# Mutating a nanobody against YaaA

The target is the S4 domain-containing protein YaaA from Bacillota.

Target sequence: MVKIKGEYITLGQLLKKEGLIAAGGETRFFIENNLIKVNNELETRRGKKLFDGDVVEINSEKFVIKNED

Starting nanobody, numbered sequentially along its chain: QWQLVESGGGLVQAGGSLRLSCTASGRTSGSFVAGWYRQTAGNEREWVAYISVLGNTKYADSVKGRFTISRDNAKNTVYLQMNSLKPEDTAVYYCAAARFFPPGMDRESKYSSWGQGTPVTVSS

This is the structural model for those sequences.
Amino acid sequence: MVKIKGEYITLGQLLKKEGLIAAGGETRFFIENNLIKVNNELETRRGKKLFDGDVVEINSEKFVIKNED
Amino acid sequence: QWQLVESGGGLVQAGGSLRLSCTASGRTSGSFVAGWYRQTAGNEREWVAYISVLGNTKYADSVKGRFTISRDNAKNTVYLQMNSLKPEDTAVYYCAAARFFPPGMDRESKYSSWGQGTPVTVSS
Repeated sequence: MVKIKGEYITLGQLLKKEGLIAAGGETRFFIENNLIKVNNELETRRGKKLFDGDVVEINSEKFVIKNED
Repeated sequence: QWQLVESGGGLVQAGGSLRLSCTASGRTSGSFVAGWYRQTAGNEREWVAYISVLGNTKYADSVKGRFTISRDNAKNTVYLQMNSLKPEDTAVYYCAAARFFPPGMDRESKYSSWGQGTPVTVSS
């Protein structure tokens, strides 16, 4: 479960927040080398908005987005 | 996480070939990032190759052109085809696995699961 404070977090911001990349410059490399799905659909856009209840799967690991509110 | 079992090691003459296998098992048998490492006595483990979930590969300069890493996702198995073997390829070969493929996957700290190793001896 990934807790966010705003309405959404982008895919690129999620990768940084979870420590999967060190900086935003690594985002394209990560997306090109990992299988990423949002709600069971392939996703390749770093700017994809992720809202409360969205499920991100990276390779076989799931991240569920949850508003802290 | 994964239980990794290497196989295929043994004794081979210089110029010969071997194929190493690394089979992953466990409750989370999904896609994994894999690497091969090797180690001689008294030395640090040396990175040999890696492969991402999407099939992207990279090789250490010392094995480039001779070794090929590949995967069979249906069998949860990663292979290292070793051709044109040299005595300096003699080592214990280890398979390693990770959940994610960030930059720097030639570093052993990026892998969370390791096999017990399979010895390879290349005689002159």

All structures and binding outcomes here are computed predictions, not measurements.

## 1. Val53Leu and Phe100Gln

Q: If we introduce Val53Leu and Phe100Gln, should we expect the binder to improve?

A: No, expect a large decline. In the starting design, Val53 in CDR2 rests against target Asn59, while Phe100 in CDR3 contacts target Leu20, Phe30, Ile58, Glu61 and Phe63. The variant cannot be placed reliably on the target. Polar glutamine plausibly suits that mostly hydrophobic patch poorly, but either mutation could contribute.

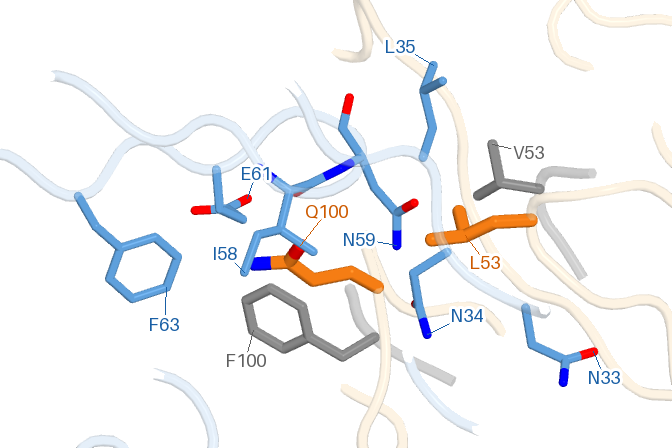
Phe100Gln and Val53Leu laid onto the earlier pose, with old side chains gray, new ones orange, and target residues including Ile58, Asn59 and Phe63 blue. Dashes in these pictures mark polar contacts in a single prediction; the description keeps to bonds found in a majority of the models.

## 2. Ser52Leu and Leu54Lys

Q: Do Ser52Leu and Leu54Lys, both in CDR2, improve or worsen binding?

A: They improve predicted binding, and both are carried forward. Leu52 leans on target Asn33, which serine only grazes. Lys54 retains leucine's contacts with target Asn34 and Leu35, and trades packing against Asn33 for a hydrogen bond to the Glu32 backbone. Binder Asn56 loses its hydrogen bonds to target Glu32 and Asn33. This variant alone cannot show which mutation helps.

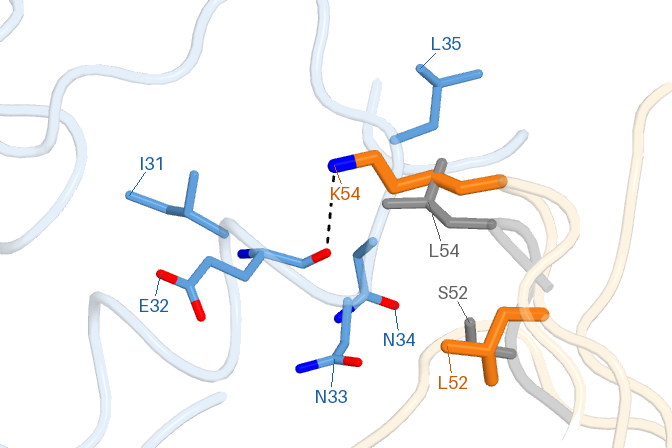
Leu54Lys and Ser52Leu beside target Ile31 through Leu35.

## 3. Leu52Tyr and Phe100Trp

Q: Are Leu52Tyr and Phe100Trp likely to strengthen binding?

A: No, they are predicted to weaken it greatly. Leu52 lies against target Asn33 and Phe100 occupies the hydrophobic patch, but with both enlarged, no dependable binding arrangement emerges. Crowding at either site is a possible cause.

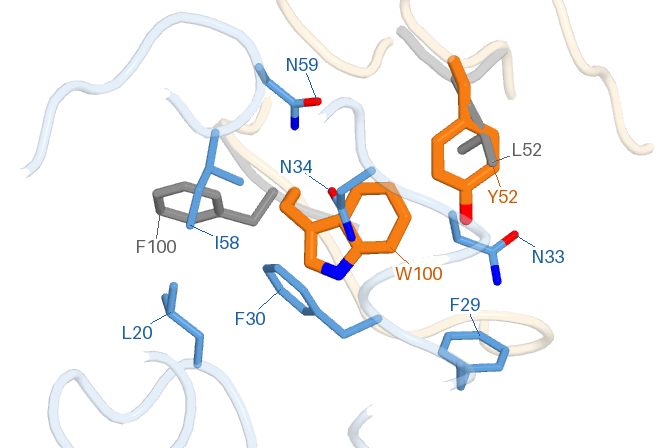
Phe100Trp and Leu52Tyr overlaid on the earlier pose, near target Leu20, Phe30, Asn33 and Ile58.

## 4. Val53Tyr and Phe100Trp

Q: Hypothetically, would Val53Tyr with Phe100Trp make this binder worse or better?

A: Much worse, by prediction. Beforehand, Val53 touches target Leu35 and Asn59, and Phe100 sits among target Leu20, Phe30 and Ile58. Afterward, the binder's placement is uncertain. Tryptophan is shared with the previous variant, suggesting that its double ring fits badly, although a second mutation again clouds the comparison.

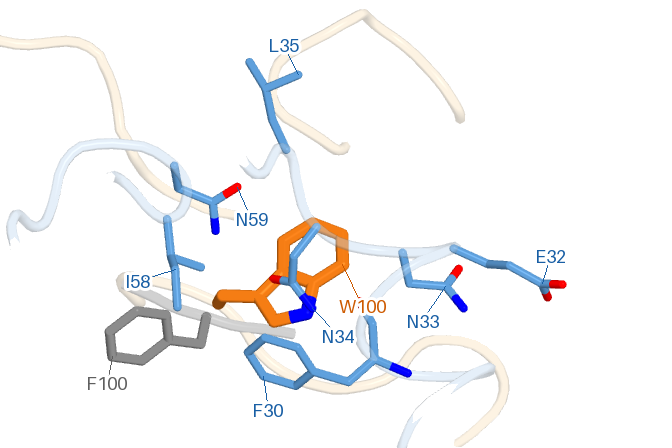
Phe100Trp superimposed on the earlier pose, with target residues including Phe30, Leu35, Ile58 and Asn59.

## 5. Leu52Asn

Q: Is Leu52Asn expected to enhance or reduce affinity?

A: It is expected to reduce it. Asn52 keeps leucine's contact with target Asn33 and adds hydrogen bonds to that residue's side chain and backbone. Binder Lys54 gains contact with target Glu32 and bonds to the Ile31 and Asn34 backbones, but leaves Leu35. The new bonds may not repay the lost packing and the cost of taking polar groups out of water.

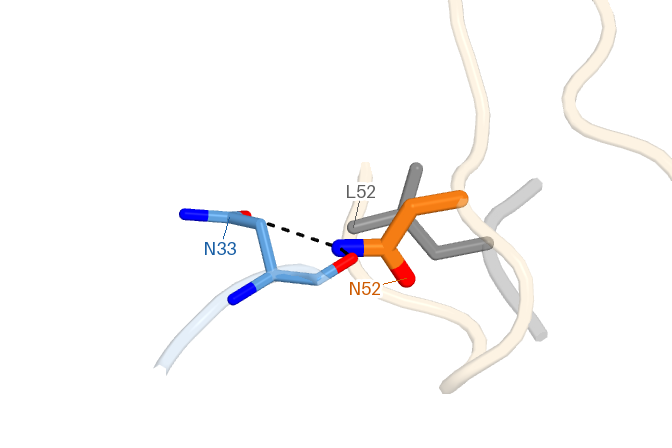
Leu52Asn next to target Asn33.

## 6. Val33Leu

Q: Would swapping the best design so far for the Val33Leu variant improve our hit?

A: No, it is a major predicted setback. Binder Val33 in CDR1 only brushes target Asn59, and leucine makes no lasting contact with the target. So small a contact change does not explain the drop. The longer side chain may disturb the binder's neighbouring loops.

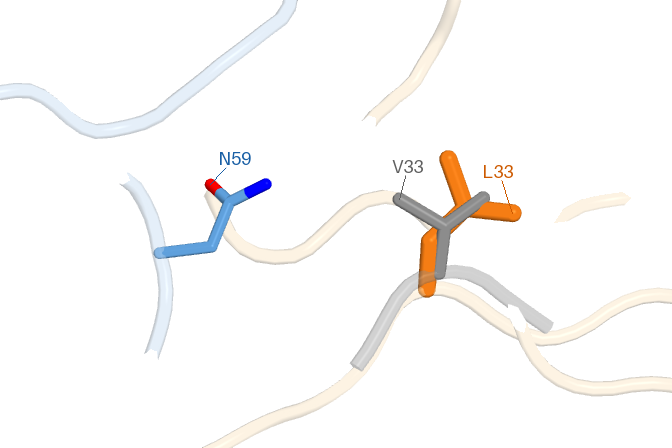
Val33Leu with target Asn59.

## 7. Val53Thr

Q: If we introduce Val53Thr, should we expect an improvement?

A: No, expect a steep decline. Threonine preserves valine's contacts with target Leu35 and Asn59 and adds a hydrogen bond to Asn59, while binder Lys54 gains one to the target's Ile31 backbone. These contacts do not account for the loss. Since threonine and valine have similar shapes, the cost may lie in partly burying a hydroxyl where a methyl sat.

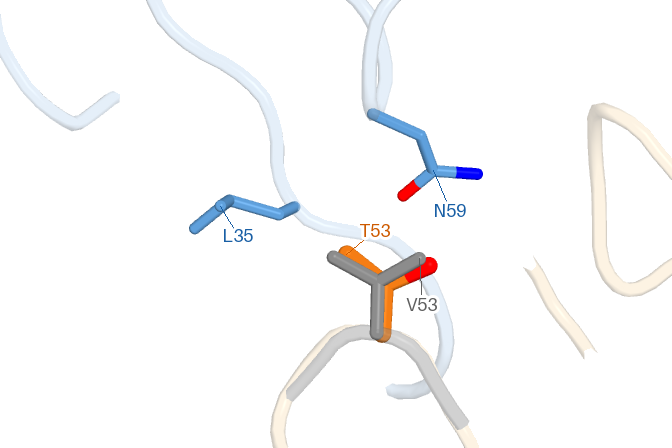
Val53Thr beside target Leu35 and Asn59.

## 8. Phe101Tyr and Arg107His

Q: Do Phe101Tyr and Arg107His, both in CDR3, improve or worsen binding?

A: They sharply worsen predicted binding. Phe101 lies against target Phe29 and Asn33, with its backbone hydrogen-bonded to Asn34, whereas Arg107 scarcely reaches Phe29. The variant yields no trustworthy complex. Its more extensive contacts make position 101 the likelier source of trouble, but the added hydroxyl is not tested separately.

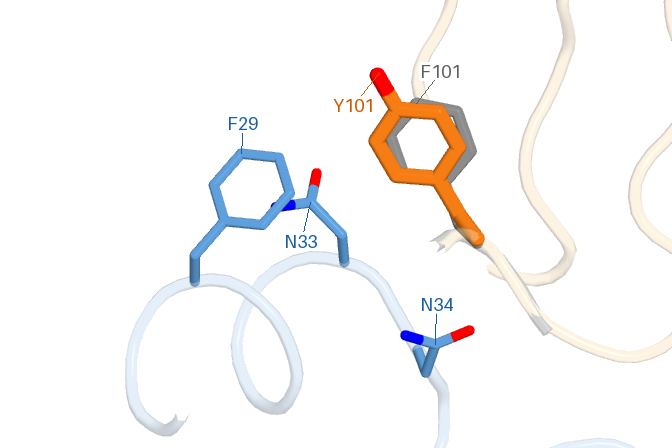
Phe101Tyr with target Phe29, Asn33 and Asn34.

## 9. Pro102Phe

Q: Is Pro102Phe in CDR3 likely to strengthen binding?

A: Yes, stronger binding is predicted, and the mutation is kept. Proline only skims target Phe29, while phenylalanine reaches target Leu20 and Phe30, which binder Phe100 also touches. Covering more of this hydrophobic surface seems to outweigh the lost contact between binder Pro103 and target Glu26.

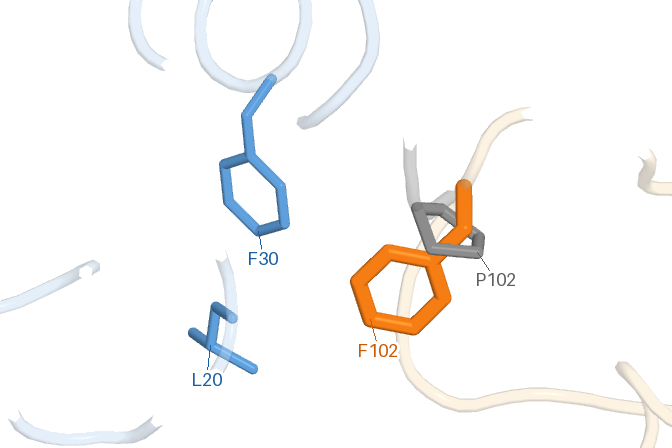
Pro102Phe beside target Leu20 and Phe30.

## 10. Gly30Asn and Phe102Met

Q: Would Gly30Asn with Phe102Met make this binder worse or better?

A: Worse, according to the prediction. Met102 still touches target Leu20 but gives up the ring's contact with target Phe30. In CDR1, binder Gly30 is marginally in reach of target Ser60, and asparagine finds no stable partner. Reduced hydrophobic coverage is a reasonable explanation, though replacing glycine could also strain its loop.

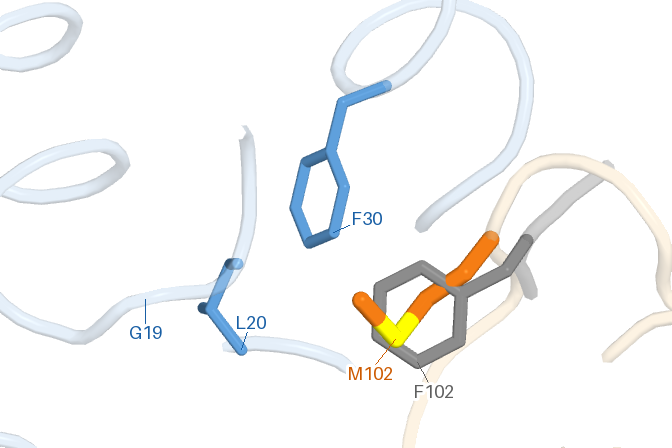
Phe102Met near target Gly19, Leu20 and Phe30.

## 11. Val53Leu

Q: Is Val53Leu alone expected to enhance or reduce affinity?

A: It is expected to reduce it. Leucine loses valine's hold on target Leu35 and Asn59. Binder Ser31 and Lys54 lose their hydrogen bonds to target Ser60 and Glu32, respectively, and Leu52 leaves target Asn33, while binder Phe32 settles against target Asn34 and Asn59. The longer side chain appears to shift how the binder sits.

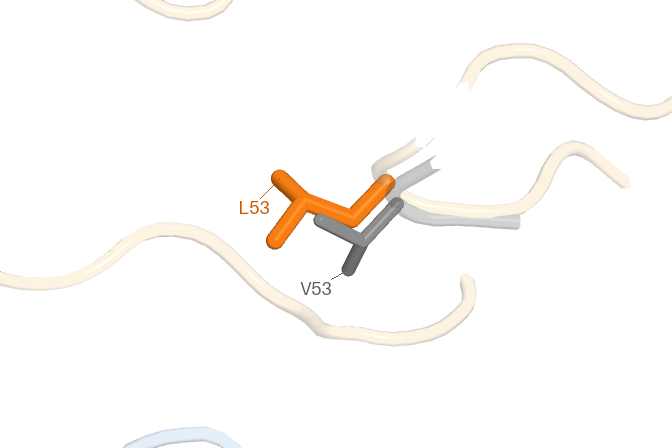
Val53Leu with the old binder laid onto the new pose and no target residue near enough to draw.

## 12. Ser31Asn and Arg99Ser

Q: Would switching to the variant with Ser31Asn and Arg99Ser improve our hit?

A: No, it is predicted to be a lateral change and is not kept. In CDR1, Asn31 retains serine's backbone hydrogen bond to target Ser60 and adds bonds and packing at Asn59 and Ser60. In CDR3, Ser99 keeps the backbone bond to target Asn59 but replaces arginine's salt bridge to Glu61 with a hydrogen bond. A gain and a loss may cancel, or both may be minor.

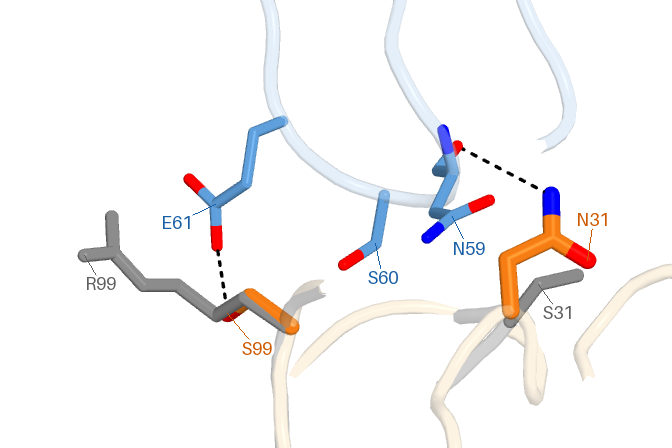
Arg99Ser and Ser31Asn along target Asn59, Ser60 and Glu61.

## 13. Leu52Tyr

Q: If we introduce Leu52Tyr by itself, should we expect the binder to improve?

A: No, expect a large decline. Tyrosine contacts target Asn33 as leucine does, but binder Lys54 comes away from target Asn34 and Leu35. The bulky ring gains no new partner and may keep the rest of CDR2 from seating closely.

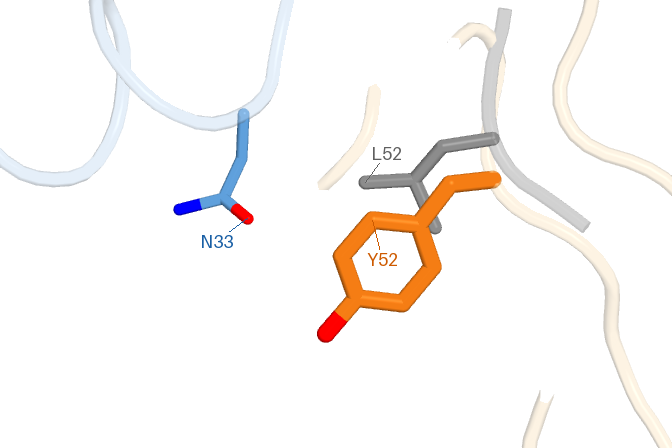
Leu52Tyr next to target Asn33.

## 14. Leu52Ser

Q: Does Leu52Ser improve or worsen binding?

A: It improves predicted binding, so the original serine returns to the best design so far. Ser52 hardly touches target Asn33, but binder Lys54 now lies against that residue and binder Asn56 regains its hydrogen bond to it. The small side chain apparently leaves room for its neighbours. This also suggests that Leu54Lys supplies the gain in variant 2.

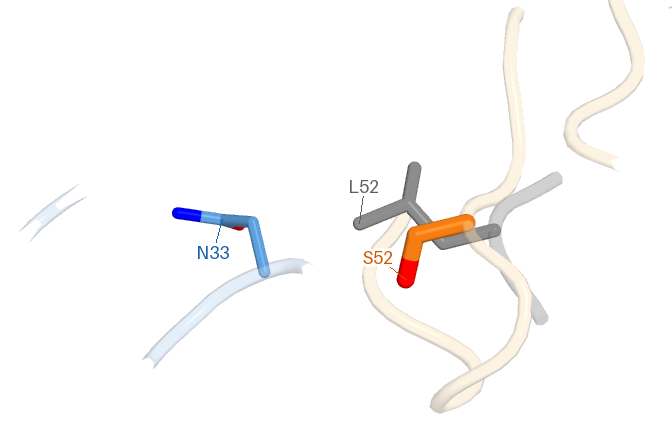
Leu52Ser beside target Asn33.

## 15. Phe100Val

Q: Is Phe100Val likely to strengthen binding?

A: No, it is predicted to weaken it severely. Phe100 spans target Leu20, Phe30, Ile58 and Glu61, whereas valine reaches only Phe30. Binder Phe102 also loses target Phe30, and Lys54 loses its bond to the target's Glu32 backbone, although Ser52 gains contact with target Asn33. Hydrophobicity alone seems insufficient without the ring's reach.

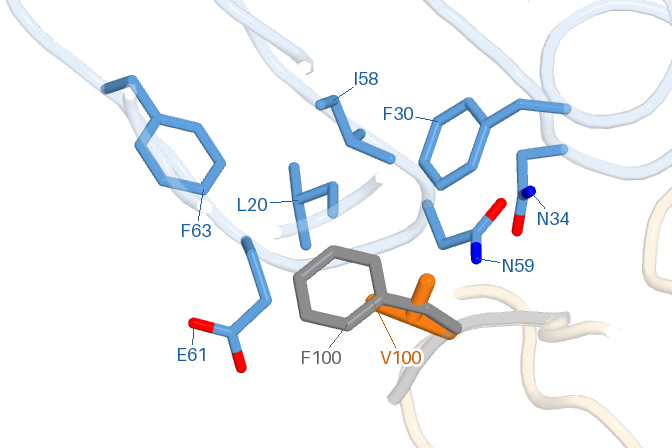
Phe100Val among target residues including Leu20, Phe30, Ile58 and Glu61.

## 16. Arg27Thr and Phe102Trp

Q: Hypothetically, would Arg27Thr with Phe102Trp make binding worse or better?

A: Worse, as modelled. Arg27 in CDR1 forms a salt bridge with target Glu61, while the short, neutral threonine has no consistent target contact. Trp102, despite its size, keeps target Leu20 but loses Phe30. Either loss could explain the decline.

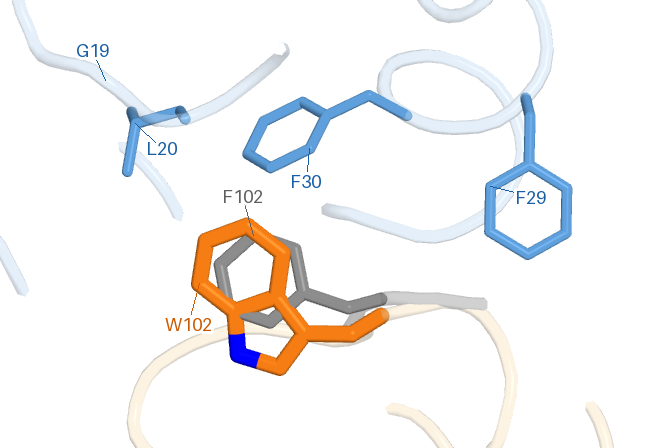
Phe102Trp near target Gly19, Leu20, Phe29 and Phe30.

## 17. Ser31Asn and Phe102Leu

Q: Are Ser31Asn and Phe102Leu expected to enhance or reduce affinity?

A: They are expected to do neither, and are not adopted. Asn31 exchanges serine's backbone bond to target Ser60 for a bond to the Asn59 backbone and touches both residues. Leu102 holds target Phe30 but not Leu20, and binder Lys54 loses its bond to target Glu32. Leucine may be an adequate hydrophobic substitute, or Asn31 may compensate for it.

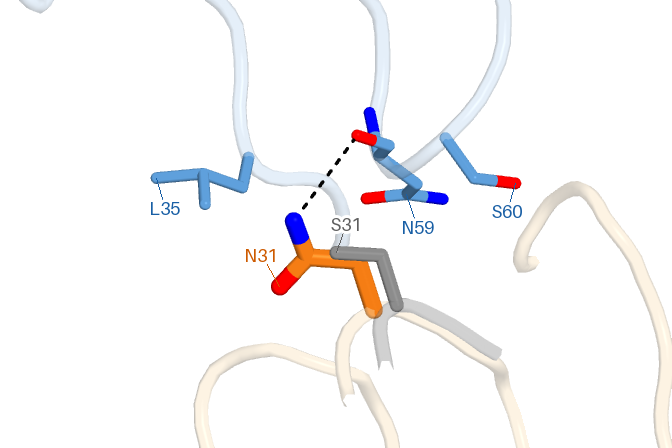
Ser31Asn with target Leu35, Asn59 and Ser60.

## 18. Phe102Ser

Q: Would replacing the best design so far with the Phe102Ser variant improve our hit?

A: No, a large setback is predicted. Serine gives up target Leu20 and Phe30 and merely grazes Phe29, much as proline does. Binder Lys54 also loses its bond to the target's Glu32 backbone. This single mutation supports the idea that position 102 contributes through hydrophobic coverage.

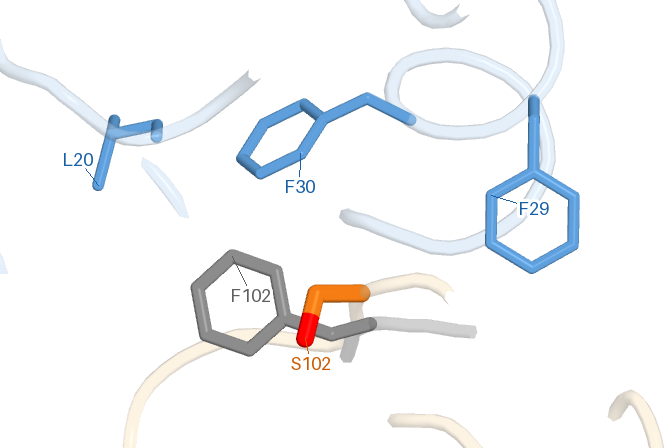
Phe102Ser near target Leu20, Phe29 and Phe30.

## 19. Asn56Lys

Q: If we introduce Asn56Lys in CDR2, should we expect the binder to improve?

A: No, expect no meaningful change, so Asn56 stays. Both side chains hydrogen-bond to target Asn33. Lysine seems to do the same job, with no evident benefit from its extra length or charge.

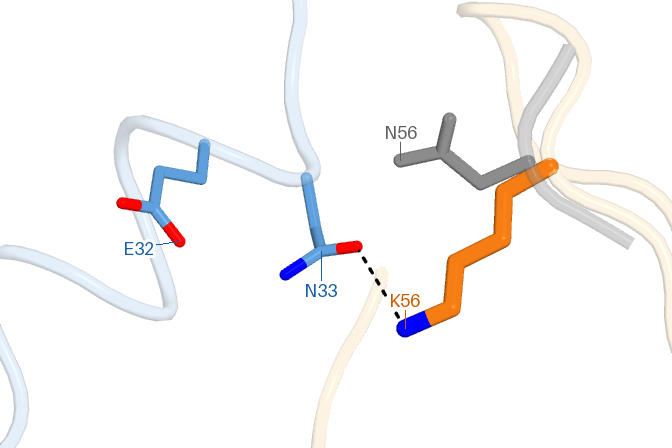
Asn56Lys beside target Glu32 and Asn33.

## What this target wants from a binder

The best design overall is variant 14, which differs from the start by Leu54Lys and Pro102Phe. It is predicted to bind far better than the starting nanobody, and its interface is modelled with confidence.

Final sequence: QWQLVESGGGLVQAGGSLRLSCTASGRTSGSFVAGWYRQTAGNEREWVAYISVKGNTKYADSVKGRFTISRDNAKNTVYLQMNSLKPEDTAVYYCAAARFFFPGMDRESKYSSWGQGTPVTVSS

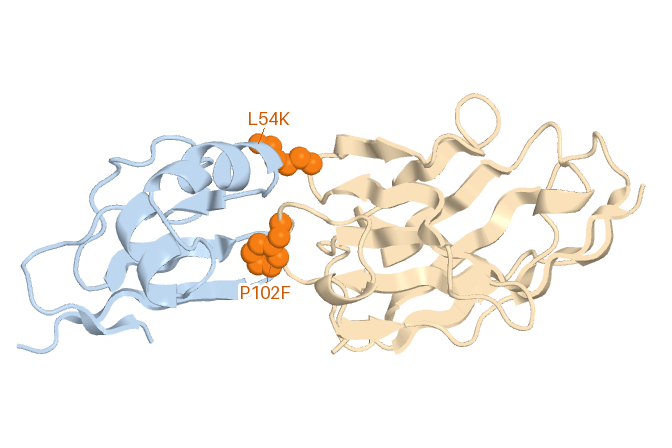
The whole final complex, with the target pale blue, the binder pale orange, and the side chains changed by Leu54Lys and Pro102Phe as orange spheres.

In CDR3, the predictions favor a run of phenylalanines. Phe100 covers the target patch around Leu20, Phe30 and Ile58, Phe102 extends that coverage, and Phe101 lies against the target helix at Phe29 and Asn33. Single mutations support positions 100 and 102, while the evidence for 101 comes from a pair. Leucine at 102 is tolerated alongside Ser31Asn.

In CDR2, they favor a small serine at 52, a compact, nonpolar valine at 53, and lysine at 54, which lies along target Glu32 through Leu35 and hydrogen-bonds to the Ile31 and Glu32 backbones. Position 56 accepts asparagine or lysine as a partner for target Asn33.

Binder Arg27, Ser31 and Arg99 provide polar contacts to target Asn59 through Glu61, with some apparent freedom at 31 and 99.

The predictions argue against valine at 100, serine at 102, tyrosine or asparagine at 52, leucine at 33 or 53, and threonine at 53. On this surface they appear to favor close fit and hydrophobic coverage over simply adding hydrogen bonds.